Client: The target is a phenylacetic acid degradation-related protein from Alicycliphilus denitrificans: MDSPFLGMLGVELVELRQDWCVLELEVHPRHCNRRGTLHGGMISALLDAGCVYAAITLNDESALAGGATVMLSVNFTSEAQSGTRIRVEALVERRGRGITFCSGRLLGPEGDLIAASHCAVKVYRAPE

The starting binder is a nanobody: EVQLVESGGGLVQAGGSLRLSCVASGITVEYRPLAWYRQPPGNERDWVATIVMKVKLYADSVKGRFTVSRDNAKNTLYLQMNSLEPEDTATYYCWDIGLRIWGQGTLVTVSS

Predicted starting complex, target first:
Amino acid sequence: MDSPFLGMLGVELVELRQDWCVLELEVHPRHCNRRGTLHGGMISALLDAGCVYAAITLNDESALAGGATVMLSVNFTSEAQSGTRIRVEALVERRGRGITFCSGRLLGPEGDLIAASHCAVKVYRAPE
Amino acid sequence: EVQLVESGGGLVQAGGSLRLSCVASGITVEYRPLAWYRQPPGNERDWVATIVMKVKLYADSVKGRFTVSRDNAKNTLYLQMNSLEPEDTATYYCWDIGLRIWGQGTLVTVSS
């Protein structure tokens, strides 16, 4: 996921630690479809980014360099309106040999679920 | 063509400070996941620090002494190194996490 894209959209990286990522966004009309609710594509980008960031966090060995999404599955459970502050929480579920499996949840201000994801990330080691 | 060019290395006495620079071309550094690594003589590269958006992460060995930052106007990543120790002697590299490219490195030598 390209961080400049998320930065231009106003996405904030709130927390990044081993196996965990929190993103936040104040929803503005530019993030929304014509109905005034957060675009499904924007929801998917947030969940993808959260999972990728969680996946590429360093373990005790500090060797992780980057990642690429191999699979993203998103369940859209409710809508988010312009003017709300939303939060992605992403967690590594399992680190395989080259694939890291993550889950993500997009939450509204009351902790209500907007969407949930599962993601498989190919993780690349830092030194080539 | 994307390039990362490190500078600012040199010889410094223990307890001293240096600021390393990594100037990027062909990309903008704003928001990009970027890291500093170092390679001590005769050893493999070790992770030092990472900056992702506004979040900064540090290896335990440098925490409290080193600070990573970026200046978007100068398209430059920095590593401020304070309270240097002989164990910090290494060639320091910047690394673009997304593109998986290295700079050429800058040598830091800390004498006792």

Where does it sit?

Consultant: Its CDR1 loop meets the target helix bearing S3, P4 and G7, while CDR2 covers a hydrophobic patch around target L13, L16 and Y53. CDR3 and the framework reach target S62 to A65 and the C-terminal tail. Numbering is sequential along each chain, with no antibody scheme. All structures and outcomes here come from computation rather than measurement.

Client: The first round is R32E+P33Y+R100S. Binder R32 forms a salt bridge with target D2 and touches P4, P33 rests on target S3, and R100 on target Y124.

Consultant: The predicted effect is strongly negative, and no reliable pose emerges. Placing glutamate near acidic D2 or crowding S3 with tyrosine could be responsible, but the mutations cannot be separated.

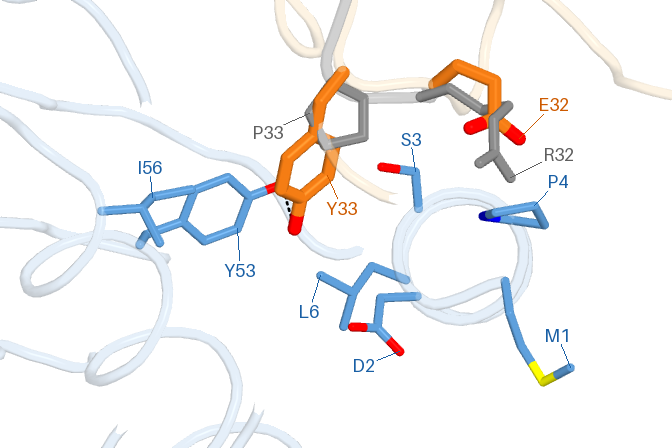
P33Y and R32E near target D2, S3 and P4, with old side chains gray, new ones orange and target residues blue. Dashes in these pictures mark polar contacts in a single prediction; the description keeps to bonds found in a majority of the models.

Client: What about Y31G? Binder Y31 lies against target S3, P4 and G7, and its backbone hydrogen-bonds to S3.

Consultant: Computed binding goes down, and the binder's placement becomes uncertain. Glycine removes the ring covering the helix and probably loosens CDR1.

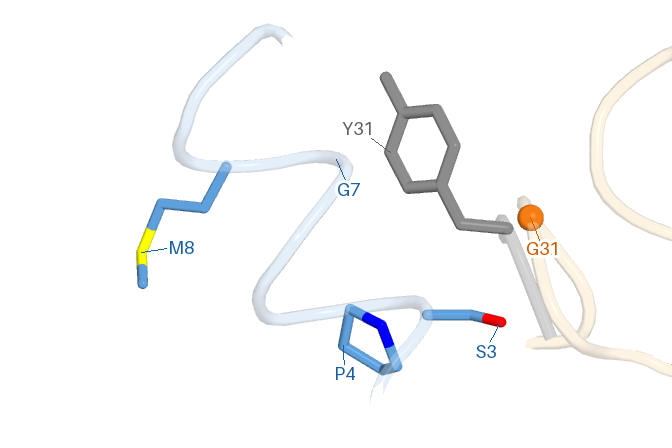
Y31G beside target S3, P4, G7 and M8.

Client: And Y31W, against that same helix?

Consultant: It is predicted to be neutral. Tryptophan covers the same residues, though the backbone hydrogen bond, the R32 salt bridge and binder M53's contact with target L13 disappear. Another ring seems an adequate substitute.

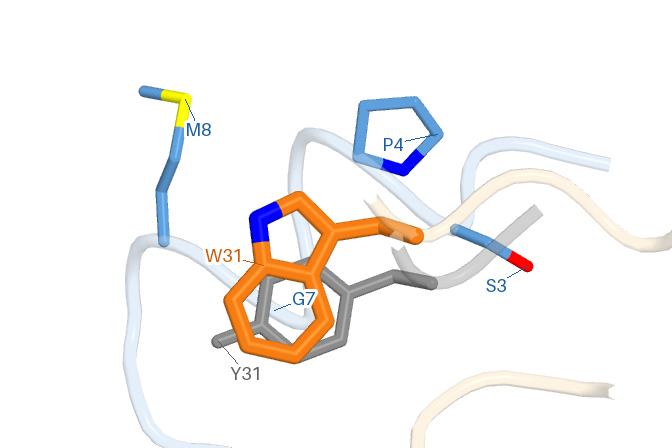
Y31W beside target S3, P4, G7 and M8.

Client: Next is V52L+L57W. In CDR2, V52 touches target L13 and Y53, and L57 touches target L16.

Consultant: The pair badly underperforms in silico, with no dependable pose. Both side chains grow, so crowding is plausible, though either could be the cause.

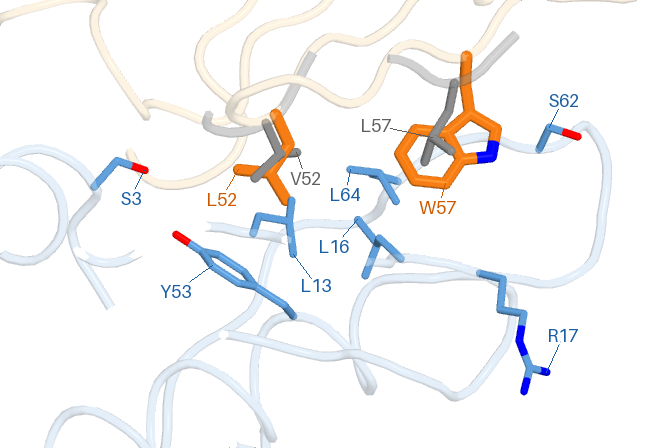
V52L and L57W near target L13, L16, Y53 and L64.

Client: How does Y31F+R100G fare? The old residues meet the target's helix and Y124, respectively.

Consultant: Computed binding is essentially unchanged, so the starting design remains the running best. F31 keeps the helix packing, G100 has no lasting contact, binder V52 gains target L64, and the R32 salt bridge goes. Apparently neither the tyrosine hydroxyl nor the arginine at 100 is essential.

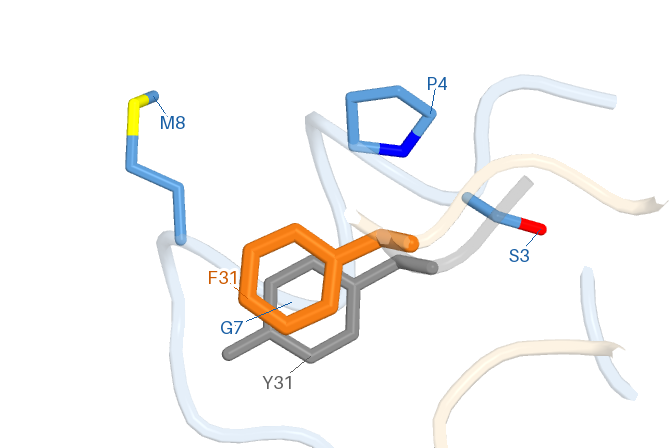
Y31F beside target S3, P4, G7 and M8.

Client: What of V55I? This CDR2 valine leans on target L13.

Consultant: The modelled interface improves, making this the running best. Isoleucine keeps L13 and reaches target E15, while binder V52 and L57 gain target L64. The extra carbon probably fills space along the strand, outweighing the loss of the R32 salt bridge.

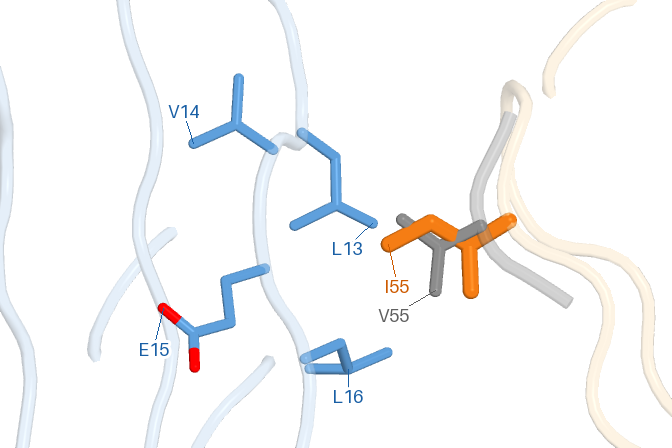
V55I along target L13, V14, E15 and L16.

Client: On that design comes P33T+I97F+R100Q. Binder P33 touches target M1 and S3, I97 grazes target L64, A65 and G66, and R100 lies on target Y124.

Consultant: Computed binding goes up sharply, and all three are carried forward. T33 hydrogen-bonds to S3, F97 settles on L64 and A65, and Q100 only brushes Y124. Binder Y37 gains target P127, while binder T50 eases off L64. The new hydroxyl and the broader hydrophobic face may both help, but no mutation can take sole credit.

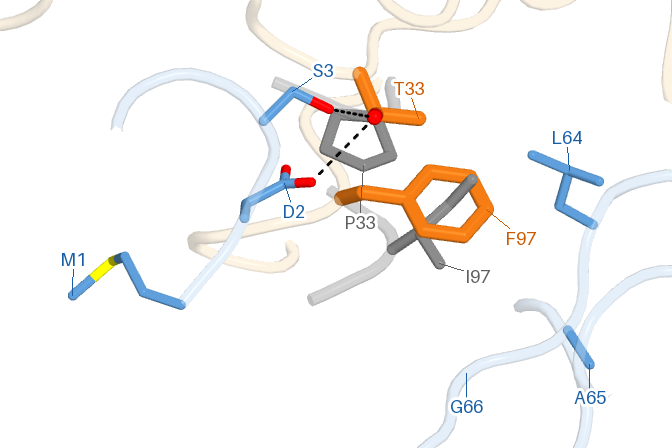
I97F and P33T near target S3, L64, A65 and G66.

Client: What does Y31W do in this background, where the tyrosine touches target S3 and G7?

Consultant: It makes no real predicted difference and is not kept. Tryptophan meets target P4 and G7, seemingly trading one helix contact for another.

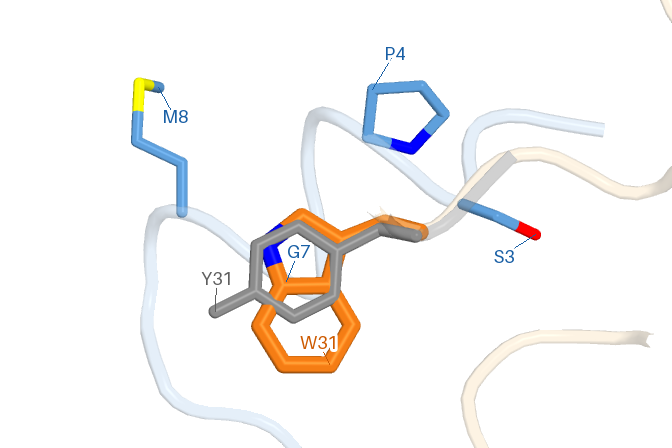
Y31W near target S3, P4, G7 and M8.

Client: And T28S+Q100R? Binder T28 has no stable target contact, and Q100 skims target Y124.

Consultant: This round is predicted to be deleterious. S28 stays unengaged, R100 rests on Y124, and binder T50 regains target L64. Those added contacts do not explain the decline.

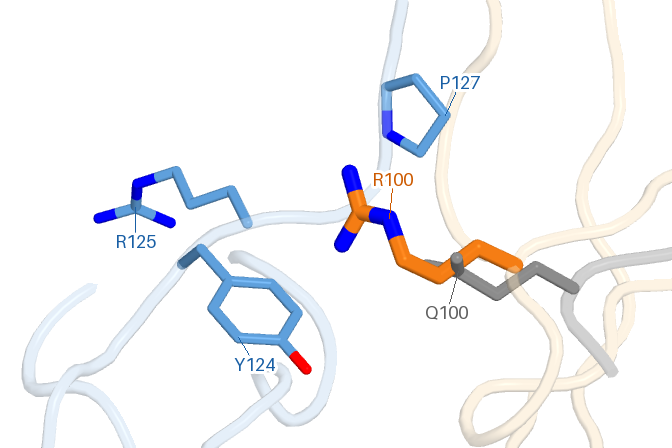
Q100R near target Y124, R125 and P127.

Client: Next is L57F, where the leucine now sits against target L64.

Consultant: The modelled interface deteriorates markedly. Phenylalanine lies on target L16 instead, binder I55 loses its own contact with L16, and binder D60 loses target E61. The rigid ring may disrupt its neighbors' packing.

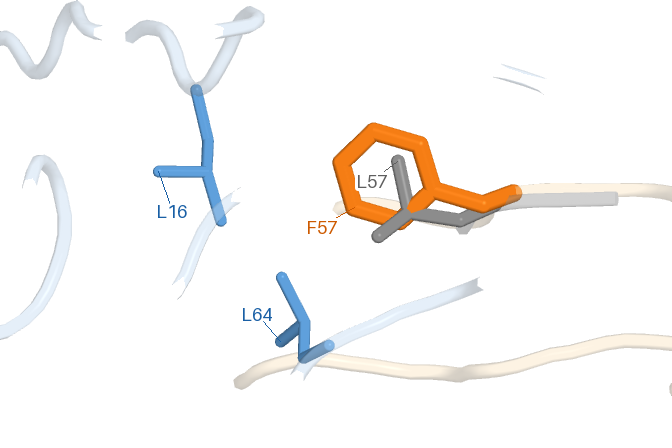
L57F with target L16 and L64.

Client: What about T50L? That CDR2 threonine only just reaches target L64.

Consultant: Computed binding drops steeply, and no convincing pose is found. A light contact need not mean spare room, and leucine may be too large here.

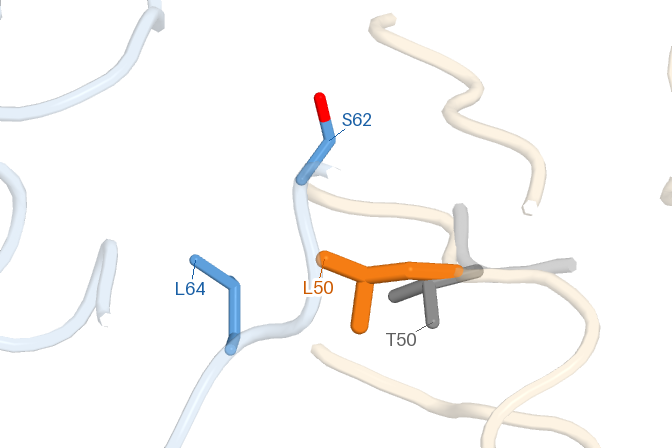
T50L near target S62 and L64.

Client: And L57K, again replacing the leucine on target L64?

Consultant: The predicted effect is positive, and it joins the running best. Lysine keeps L64 and hydrogen-bonds to the backbone of target D60. Its flexible carbon chain probably stands in for leucine, while its amine reaches a loop carbonyl, which neither leucine nor phenylalanine can bond to with its side chain.

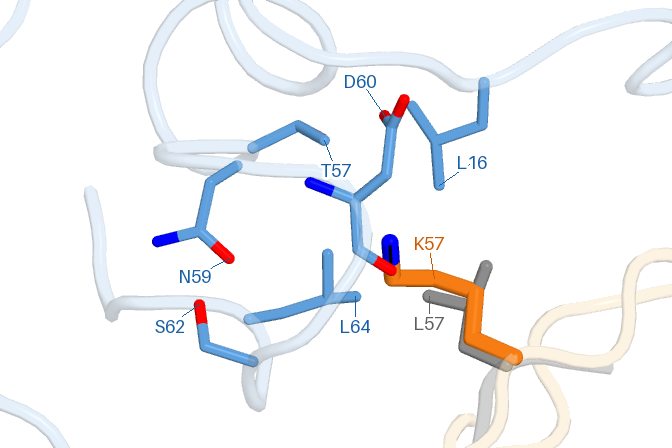
L57K near target N59, D60, S62 and L64.

Client: How about Y31H? The tyrosine currently covers target P4 and G7.

Consultant: It performs about equally in silico, so tyrosine stays. Histidine retains only G7, and binder F97 picks up target M1. A smaller ring appears tolerable.

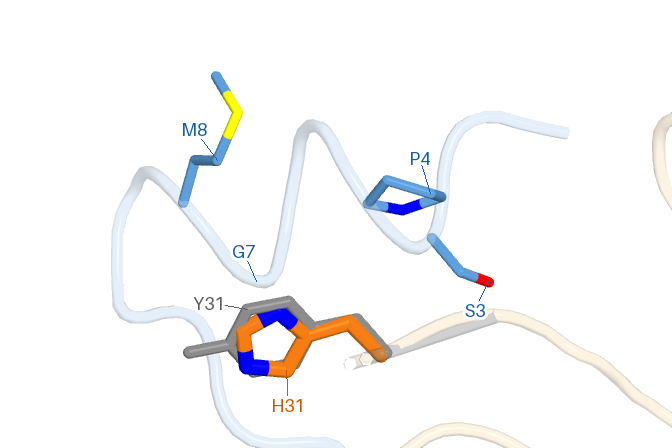
Y31H beside target S3, P4, G7 and M8.

Client: Next is Y31W+T33R+V52G. Binder Y31 covers target P4 and G7, T33 bonds to target S3, and V52 nestles among target L13, Y53 and L64.

Consultant: The combination is predicted to be highly deleterious, leaving no trustworthy pose. Since Y31W alone is neutral in earlier backgrounds, suspicion falls on replacing the threonine hydroxyl with bulky arginine, emptying the valine's hydrophobic niche, or both.

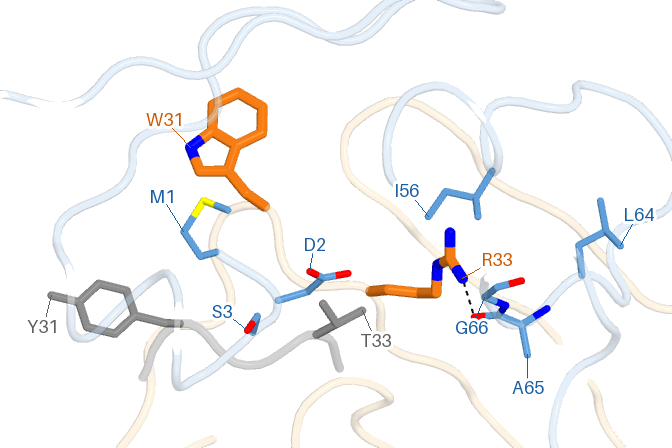
T33R and Y31W with target D2, S3, I56 and L64.

Client: What of E30V+K57A+G98H? Binder E30 grazes target P4, K57 engages target D60 and L64, and G98 has no regular partner.

Consultant: It underperforms severely in silico, and its placement is unresolved. Alanine cannot make lysine's hydrogen bond, a plausible cost, although the other mutations may also disturb their loops.

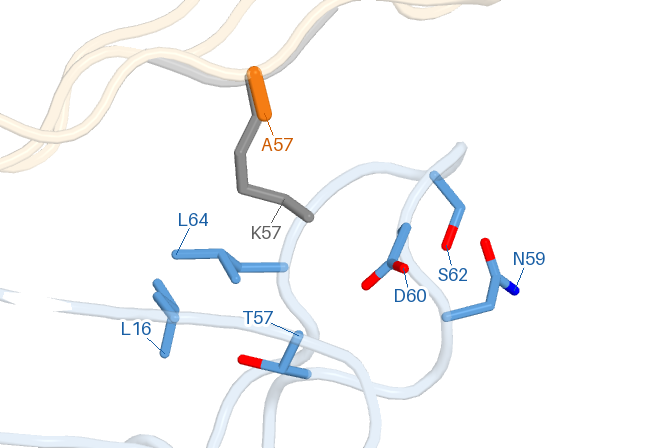
K57A overlaid on the earlier pose, near target N59, D60, S62 and L64.

Client: And Y31W+K56T? Binder Y31 still covers target P4 and G7, while K56 in CDR2 has no persistent contact.

Consultant: The pair is predicted to be beneficial and becomes the running best. W31 spans target P4, G7 and M8. T56 remains unengaged, but neighboring K57 gains a hydrogen bond to the backbone of target S62. Given the neutral Y31W rounds, K56T or the combination may matter, perhaps by repositioning CDR2.

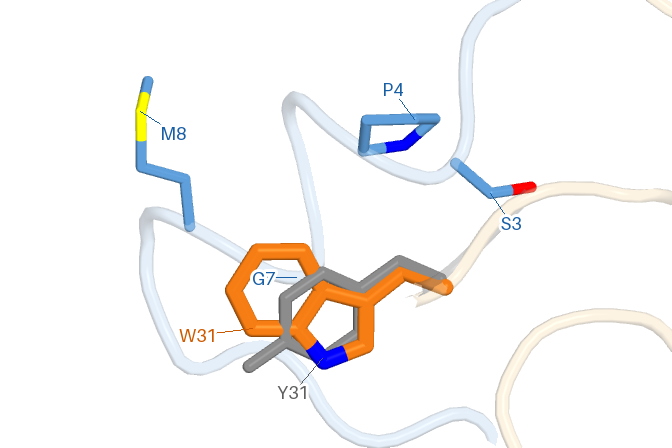
Y31W against target S3, P4, G7 and M8.

Client: What does W31V do, replacing that ring across target P4, G7 and M8?

Consultant: Computed binding falls a long way. Valine keeps only P4. Binder V52 loses target L64, M53 loses target S3, and K57 swaps a backbone bond from target N59 to L16. A short, branched side chain probably cannot cover the helix, letting the binder shift.

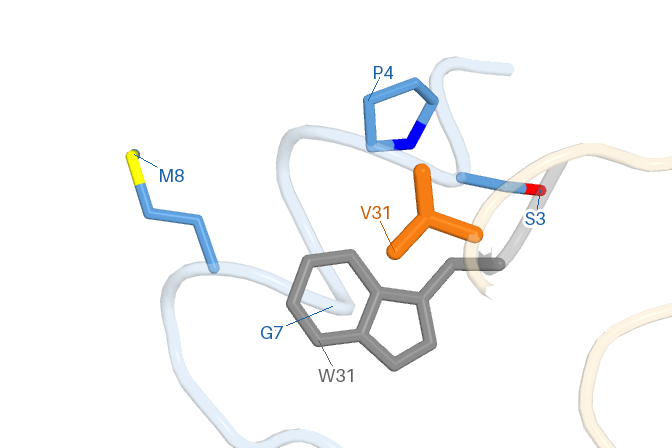
W31V beside target S3, P4, G7 and M8.

Client: And V52N, at the valine among target L13, Y53 and L64?

Consultant: The predicted effect is heavily negative, with no credible pose. Burying a polar amide in this mostly hydrophobic niche is likely costly.

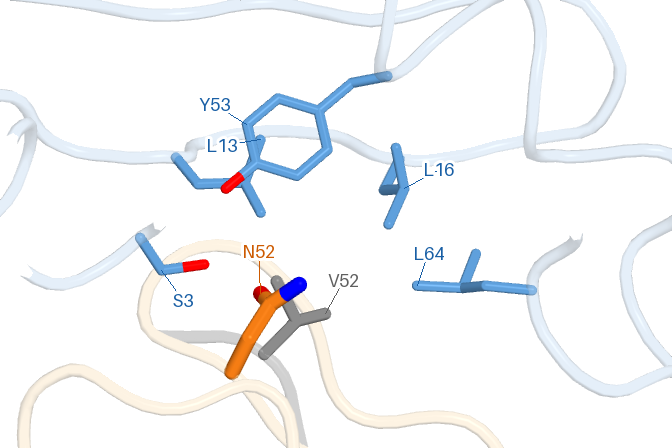
V52N overlaid on the earlier pose, near target L13, Y53 and L64.

Client: Which design comes out best overall?

Consultant: The one carrying Y31W+P33T+V55I+K56T+L57K+I97F+R100Q. It far outperforms the start in silico, and its interface is confidently modelled.

Its sequence is: EVQLVESGGGLVQAGGSLRLSCVASGITVEWRTLAWYRQPPGNERDWVATIVMKITKYADSVKGRFTVSRDNAKNTLYLQMNSLEPEDTATYYCWDFGLQIWGQGTLVTVSS

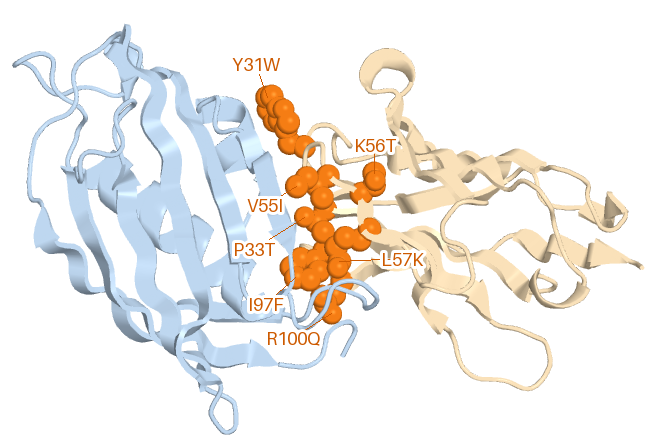
The whole final complex, with the target pale blue, the binder pale orange and side chains that differ from the start as orange spheres.

Client: So what does this target want from a binder?

Consultant: The predictions favor a closely fitted hydrophobic center with hydrogen bonds around it. In CDR2, that means valine at 52 among target L13, Y53 and L64, isoleucine at 55 along the target strand, and lysine at 57, lying on L64 and bonding to the backbone of target N59, D60 and S62. In CDR1, they favor an aromatic ring at 31 over the target helix.

Binder T33 bonding to target S3, F97 covering target L64 to G66, and Q100 bonding to the backbone of target E128 are supported as a group, and T56 only alongside W31. The binder's unvaried aromatics complete the surface, with W47 on target E61 to A63, and Y37, W95 and W102 on the target's tail.

The predictions argue against glycine or valine at binder position 31, leucine at 50, asparagine at 52 and a bulky ring at 57. The salt bridge to target D2, by contrast, appears dispensable.